Client: Which surface of the target does this binder cover?

Consultant: A patch made mostly of loops, rich in aromatic and aliphatic side chains, on a flavodoxin from an unclassified Spirochaetota bacterium. Every structure and binding verdict here is predicted from a modeled interface, not measured.

Client: The target sequence is: MNARVAYYSATGNTRKVAAAIASAVGADAVDIASYVPDSAPVDVLFIGAAVYATHDHGVHKTVKDFIAGLDPESVKRAAIFSTGFIQSEATAMLRGLLTGRGIPVAEESFFCLGRFALFNLGHPNAKDLEAAAAFGKEALGNATR

The starting binder, three helices long, is our initial reference: GDAYAEALIAFLRKMMELPVSESDEAKIRRIFAAQPSPKAKRKVGAEIVRELDKGELTLDEVLNEVLAAQ

In silico complex, binder last:
Amino acid sequence: MNARVAYYSATGNTRKVAAAIASAVGADAVDIASYVPDSAPVDVLFIGAAVYATHDHGVHKTVKDFIAGLDPESVKRAAIFSTGFIQSEATAMLRGLLTGRGIPVAEESFFCLGRFALFNLGHPNAKDLEAAAAFGKEALGNATR
Amino acid sequence: GDAYAEALIAFLRKMMELPVSESDEAKIRRIFAAQPSPKAKRKVGAEIVRELDKGELTLDEVLNEVLAAQ
Repeated sequence: MNARVAYYSATGNTRKVAAAIASAVGADAVDIASYVPDSAPVDVLFIGAAVYATHDHGVHKTVKDFIAGLDPESVKRAAIFSTGFIQSEATAMLRGLLTGRGIPVAEESFFCLGRFALFNLGHPNAKDLEAAAAFGKEALGNATR
Repeated sequence: GDAYAEALIAFLRKMMELPVSESDEAKIRRIFAAQPSPKAKRKVGAEIVRELDKGELTLDEVLNEVLAAQ
């Protein structure tokens, strides 16, 4: 099984979660801006978004552009993770963007709180990162034939 | 002023990209000044952002609702 982890992170929270997933599945975590597709299709592409509510449920343009540019033949399955100030409808939007590209999306997704200044202090915490690792392993395991 | 109020104002402007007027700032500071503890401040900050995420009310309307509940 071949996995890749690509993320957008404004304040570092999503990067921490991406690193925990990548470590759990034996992959590297890369910023979306640095993502270069492999010559062979990836079995699971983990896509991480930092979400800041209101317009487009806080899904940043960088993430939308990344998904719009994905070759559906290069990704067998996507798995969504995110961090934010509060939980939002961003996962549903990201799922719609991916399925609209013809990319199957794992039924389960992962979200945890991310710190902003005095809000959500300590997040992502150890339990969040442990849960992110478990999410990664489960998503990769479910893609195994 | 109140560090939580200033942090919320910064979040609204920078991360949510909302216009935050001087009147909105004053309302936010008044809301946070009325909170009895750091935990209460964190809770009300999360409530404000959650209501804005629903997309049904403007910032001014959300702040007025919170002030009215005090």

I'm deciding whether to order Phe32→Tyr/Arg42→Lys. Binder Phe32 packs on target Phe119, and Arg42 grazes Leu118 and Phe119. Better or worse?

Consultant: Much worse; predicted binding drops, and no reliable pose emerges. The added hydroxyl may suit that greasy contact badly, but either swap could be responsible.

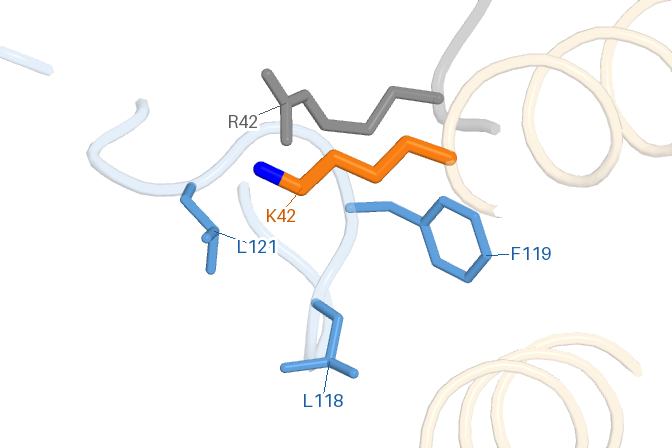
Arg42→Lys near target Leu118, Phe119 and Leu121, with the old side chain gray, the new one orange and the target's residues blue. Throughout, dashed lines are the polar contacts of just the one model drawn; the text follows the consensus of the predictions, so the two can differ.

Client: Binder Ala46 brushes target Phe85 and Ile86. Does Arg42→Leu/Ala46→Ser damage the interface?

Consultant: Yes, predicted binding suffers, and the binder's placement becomes uncertain. Serine tends to favor helices less than alanine, though its effect can't be separated from the leucine's.

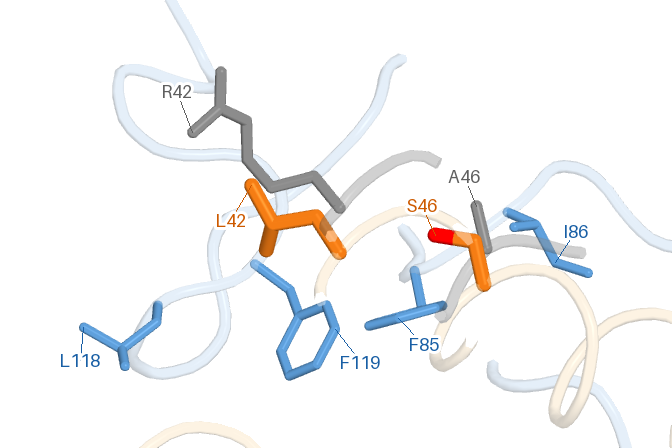
Arg42→Leu/Ala46→Ser with target Phe85, Ile86, Leu118 and Phe119.

Client: Binder Tyr4 rests on target Leu118 and Phe119. Sort Tyr4→Trp: stronger, weaker or no change.

Consultant: Weaker, as modeled. Tryptophan keeps both partners, but elsewhere binder Asp53 loses its packing on target Ala53. The larger ring may shift the binder.

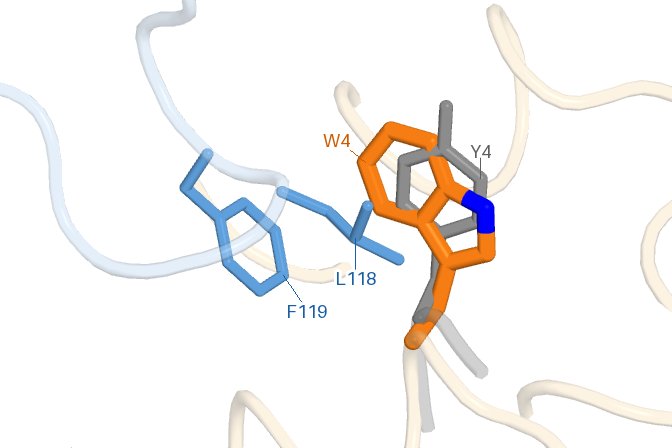
Tyr4→Trp beside target Leu118 and Phe119.

Client: That Asp53 lies against target Ala53 and Ile86. Tell me whether Asp53→Phe affects binding.

Consultant: It seems to: predicted binding weakens sharply, with no trustworthy pose. A bulky nonpolar ring probably fits poorly where a small carboxylate meets these loops.

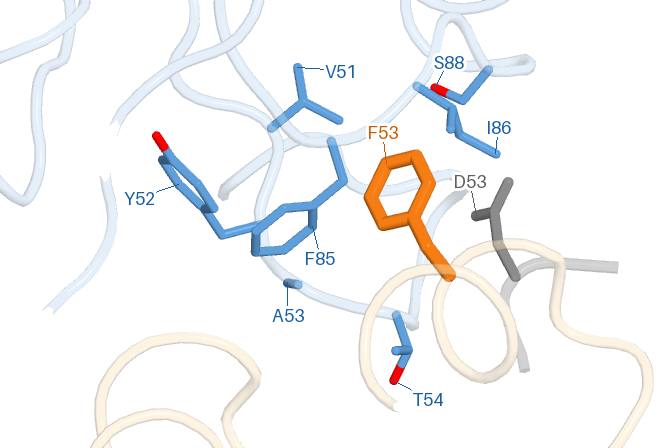
Asp53→Phe among target Tyr52, Ala53, Ile86 and Ser88.

Client: My supervisor asks whether Lys14→Gln/Arg42→Gln beats the reference. Lys14 has no steady target contact, and Arg42 only skims Leu118 and Phe119.

Consultant: Yes, it's the better binder in the predictions and becomes the reference. Gln14 lightly touches target Phe116, and Gln42 adds a light contact with Asn120. Neutral amides may suit this nonpolar patch better than positive charges, but neither swap can take sole credit.

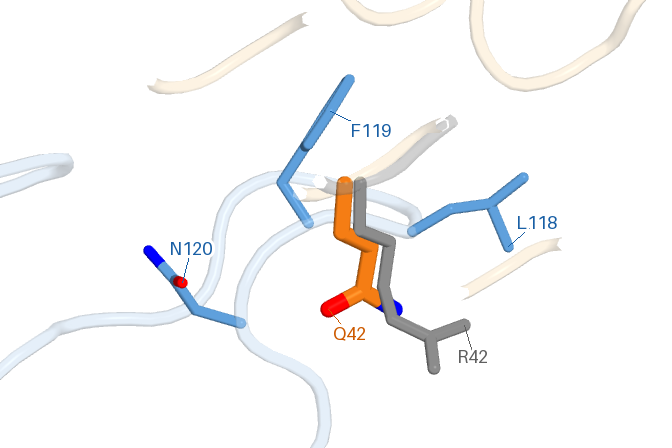
Arg42→Gln with target Leu118, Phe119 and Asn120.

Client: Binder Leu8 sits against target Phe119. Is Leu8→Arg a poorer binder?

Consultant: Yes, predicted to be far poorer, without a settled pose. It likely forces a charge into the hydrophobic cluster around Phe119.

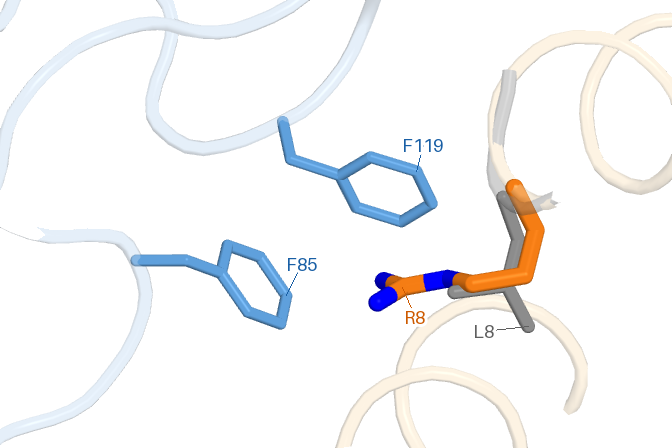
Leu8→Arg near target Phe85 and Phe119.

Client: Is Lys41→Leu/Ala46→Glu better or worse? Lys41 grazes target Phe119, and Ala46 grazes Phe85 and Ile86.

Consultant: Neither; predicted binding is about the same, so the reference stays. Leu41 still only grazes Phe119, and Glu46 packs on Ile86. Binder Gln42 gains a hydrogen bond to target Asn120, while Asp53 loses Ile86, so the changes may cancel.

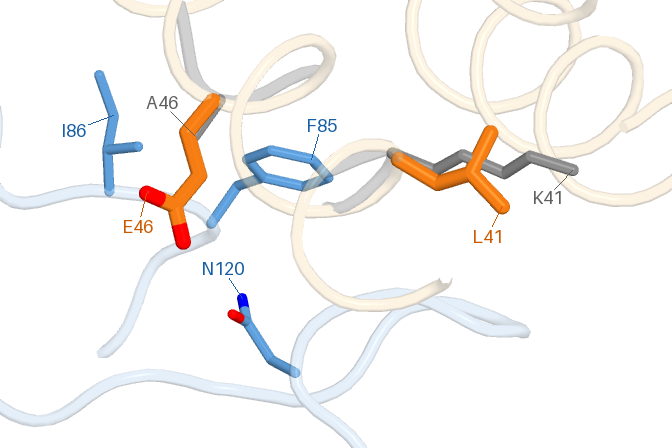
Lys41→Leu/Ala46→Glu with target Phe85, Ile86 and Asn120.

Client: Glu25, in the second helix, has no lasting contact with the target. Does Glu25→Ala do any harm?

Consultant: No, predicted binding holds. Alanine makes no steady contact either, which probably explains the indifference. The swap isn't kept.

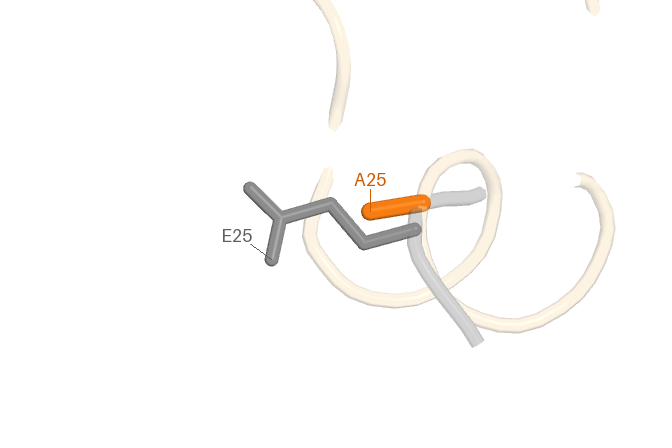
Glu25→Ala, with no target residue close enough to draw.

Client: Binder Ala7 packs on target Phe119. Which bin for Ala7→Ile?

Consultant: A much weaker binder by prediction, with no dependable docking. Isoleucine is hydrophobic too, but its branched bulk probably won't fit where a methyl group meets the ring.

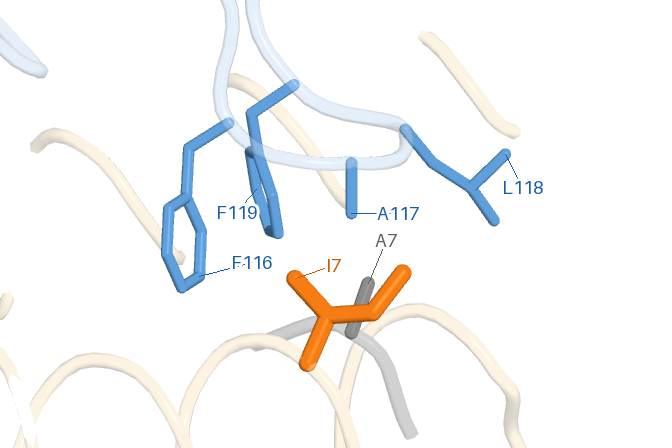
Ala7→Ile facing target Phe116, Ala117, Leu118 and Phe119.

Client: Tyr4 still lies on target Leu118 and Phe119. Does Tyr4→Trp affect binding now that the reference has both glutamines?

Consultant: It seems to: predicted binding improves, and this mutant becomes the reference. Trp4 covers the same pair, and binder Gln42 gains a hydrogen bond to target Asn120. That bond also appears in the neutral Lys41→Leu/Ala46→Glu mutant, so it may not be the explanation. Since this swap loses on the starting binder, the broader ring's value seems to depend on context.

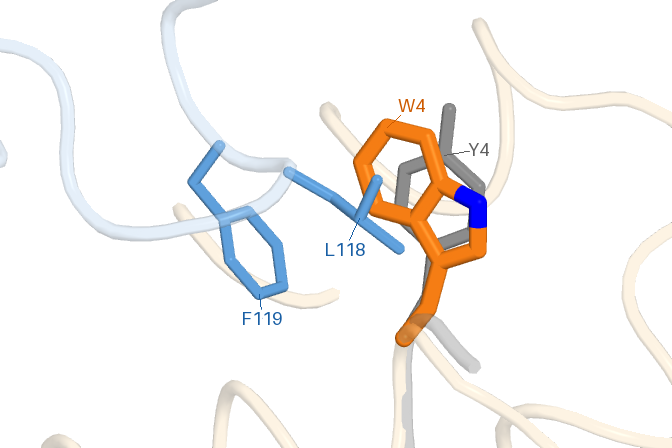
Tyr4→Trp against target Leu118 and Phe119.

Client: Binder Gly45 just reaches target Phe85 and Phe119. Is Gly45→Ala an improvement?

Consultant: No, it's modeled as a far poorer binder. Alanine packs on both rings, yet more contact needn't mean a better fit. Its methyl may wedge the third helix away from the target.

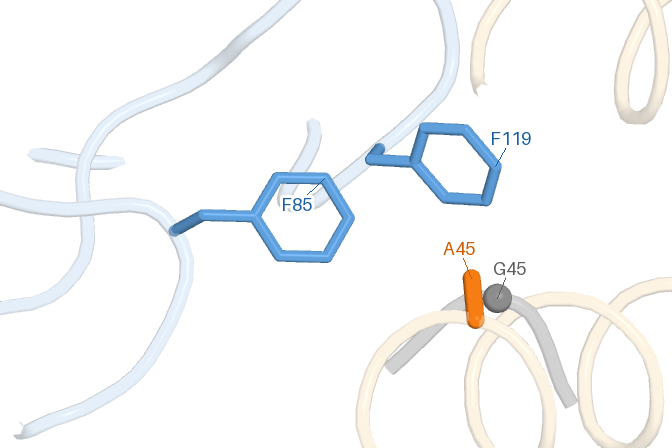
Gly45→Ala beside target Phe85 and Phe119.

Client: Binder Ala3 brushes target Leu118. Is Ala3→Phe poorer than the reference?

Consultant: Yes, much poorer in the predictions, and no convincing pose remains. The ring may crowd Leu118, though so light an original contact explains little.

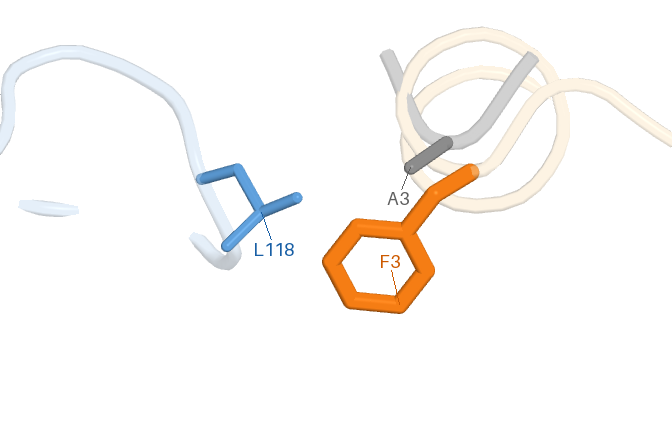
Ala3→Phe next to target Leu118.

Client: Binder Met15 now packs on target Thr11, Tyr52 and Phe116. Would Met15→Trp bind better or worse?

Consultant: Worse; computed binding drops. Tryptophan keeps all three and adds target Ala10, but a large rigid ring may sit awkwardly between these loops.

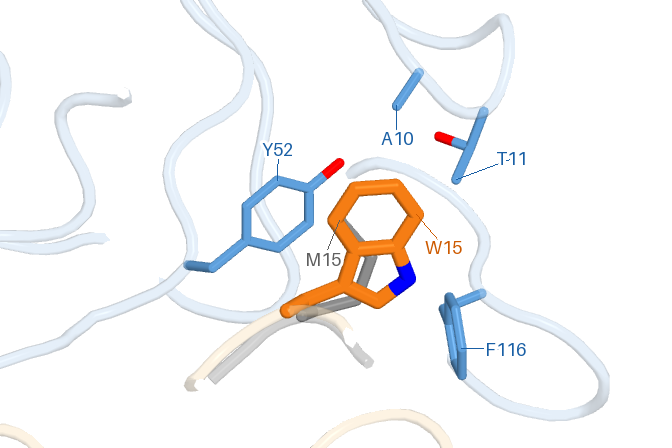
Met15→Trp amid target Ala10, Thr11, Tyr52 and Phe116.

Client: Binder Ala10 rests on target Phe116. Would Ala10→Met hurt?

Consultant: No, binding is expected to hold. Methionine packs on the same residue, its extra length perhaps pointing toward solvent. The reference keeps alanine.

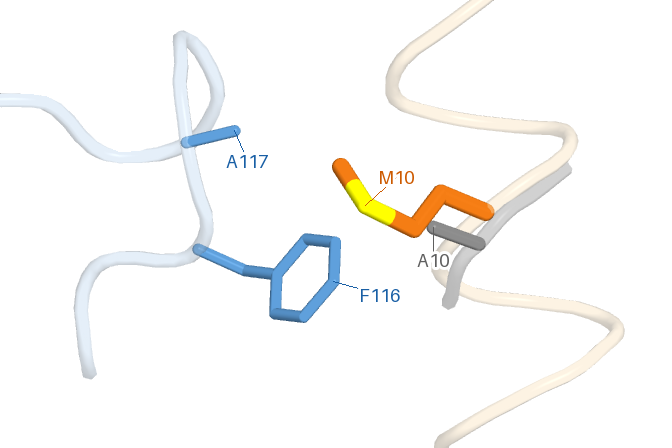
Ala10→Met with target Phe116 and Ala117.

Client: Sort Ala3→Phe/Phe32→Met. Ala3 skims target Leu118, and Phe32 leans on Phe119.

Consultant: A far weaker predicted binder, whose position can't be pinned down. Ala3→Phe does that alone, so this says little about methionine at 32.

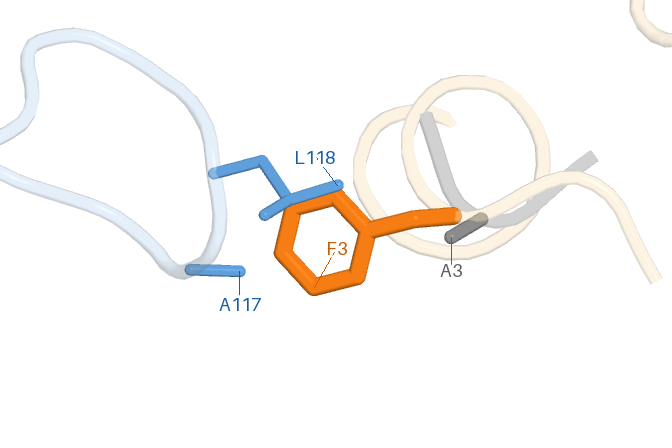
Ala3→Phe near target Ala117 and Leu118, with the mutant laid onto the earlier design's pose.

Client: Tell me whether Met15→Glu matters, given Met15's packing on target Thr11, Tyr52 and Phe116.

Consultant: It seems to: predicted binding improves, making this the reference. Glu15 keeps Thr11 and Phe116 but leaves Tyr52. Binder Asp53 now packs on target Ser88 and hydrogen-bonds to it and to the backbone of target Ala53. A polar side chain, smaller than tryptophan, may let the binder settle more closely. Flavodoxins typically bind flavin phosphate in the loop holding Thr11, so it may also welcome a negative charge.

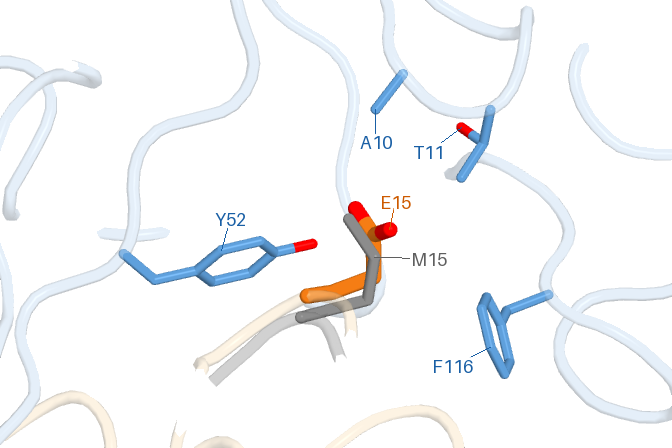
Met15→Glu with target Ala10, Thr11, Tyr52 and Phe116.

Client: Which design is best overall?

Consultant: That one, carrying Tyr4→Trp/Lys14→Gln/Met15→Glu/Arg42→Gln. Its modeled interface is confident, and it is predicted to bind far better than the start: GDAWAEALIAFLRQEMELPVSESDEAKIRRIFAAQPSPKAKQKVGAEIVRELDKGELTLDEVLNEVLAAQ

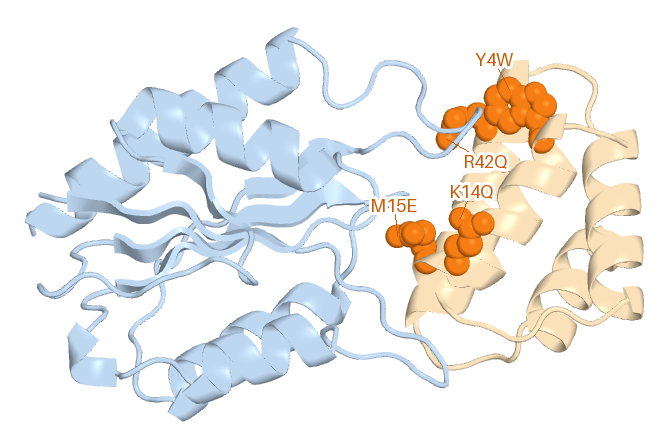
The final complex, with the target pale blue, the binder pale orange and side chains that differ from the start as orange spheres.

Client: What does this target want from a binder?

Consultant: The predictions favor a snug hydrophobic socket for target Phe119, built from binder Ala7, Leu8, Phe32 and Trp4, with tryptophan preferred only alongside the two glutamines. Binder Phe11 covers target Tyr52, Phe85 and Phe116, Val49 covers Phe85 and Ile86, and Met16 and Leu18 cover Thr54, though no mutant probes those four positions.

Around that core, they favor polar side chains: binder Gln42 bonding to target Asn120, Asp53 bonding to Ser88 and the Ala53 backbone, and Glu15 beside Thr11. Binder positions 10 and 25 look tolerant. They favor keeping Ala3, Ala7 and Gly45 small, and avoiding arginine at 8, tryptophan at 15 and phenylalanine at 53.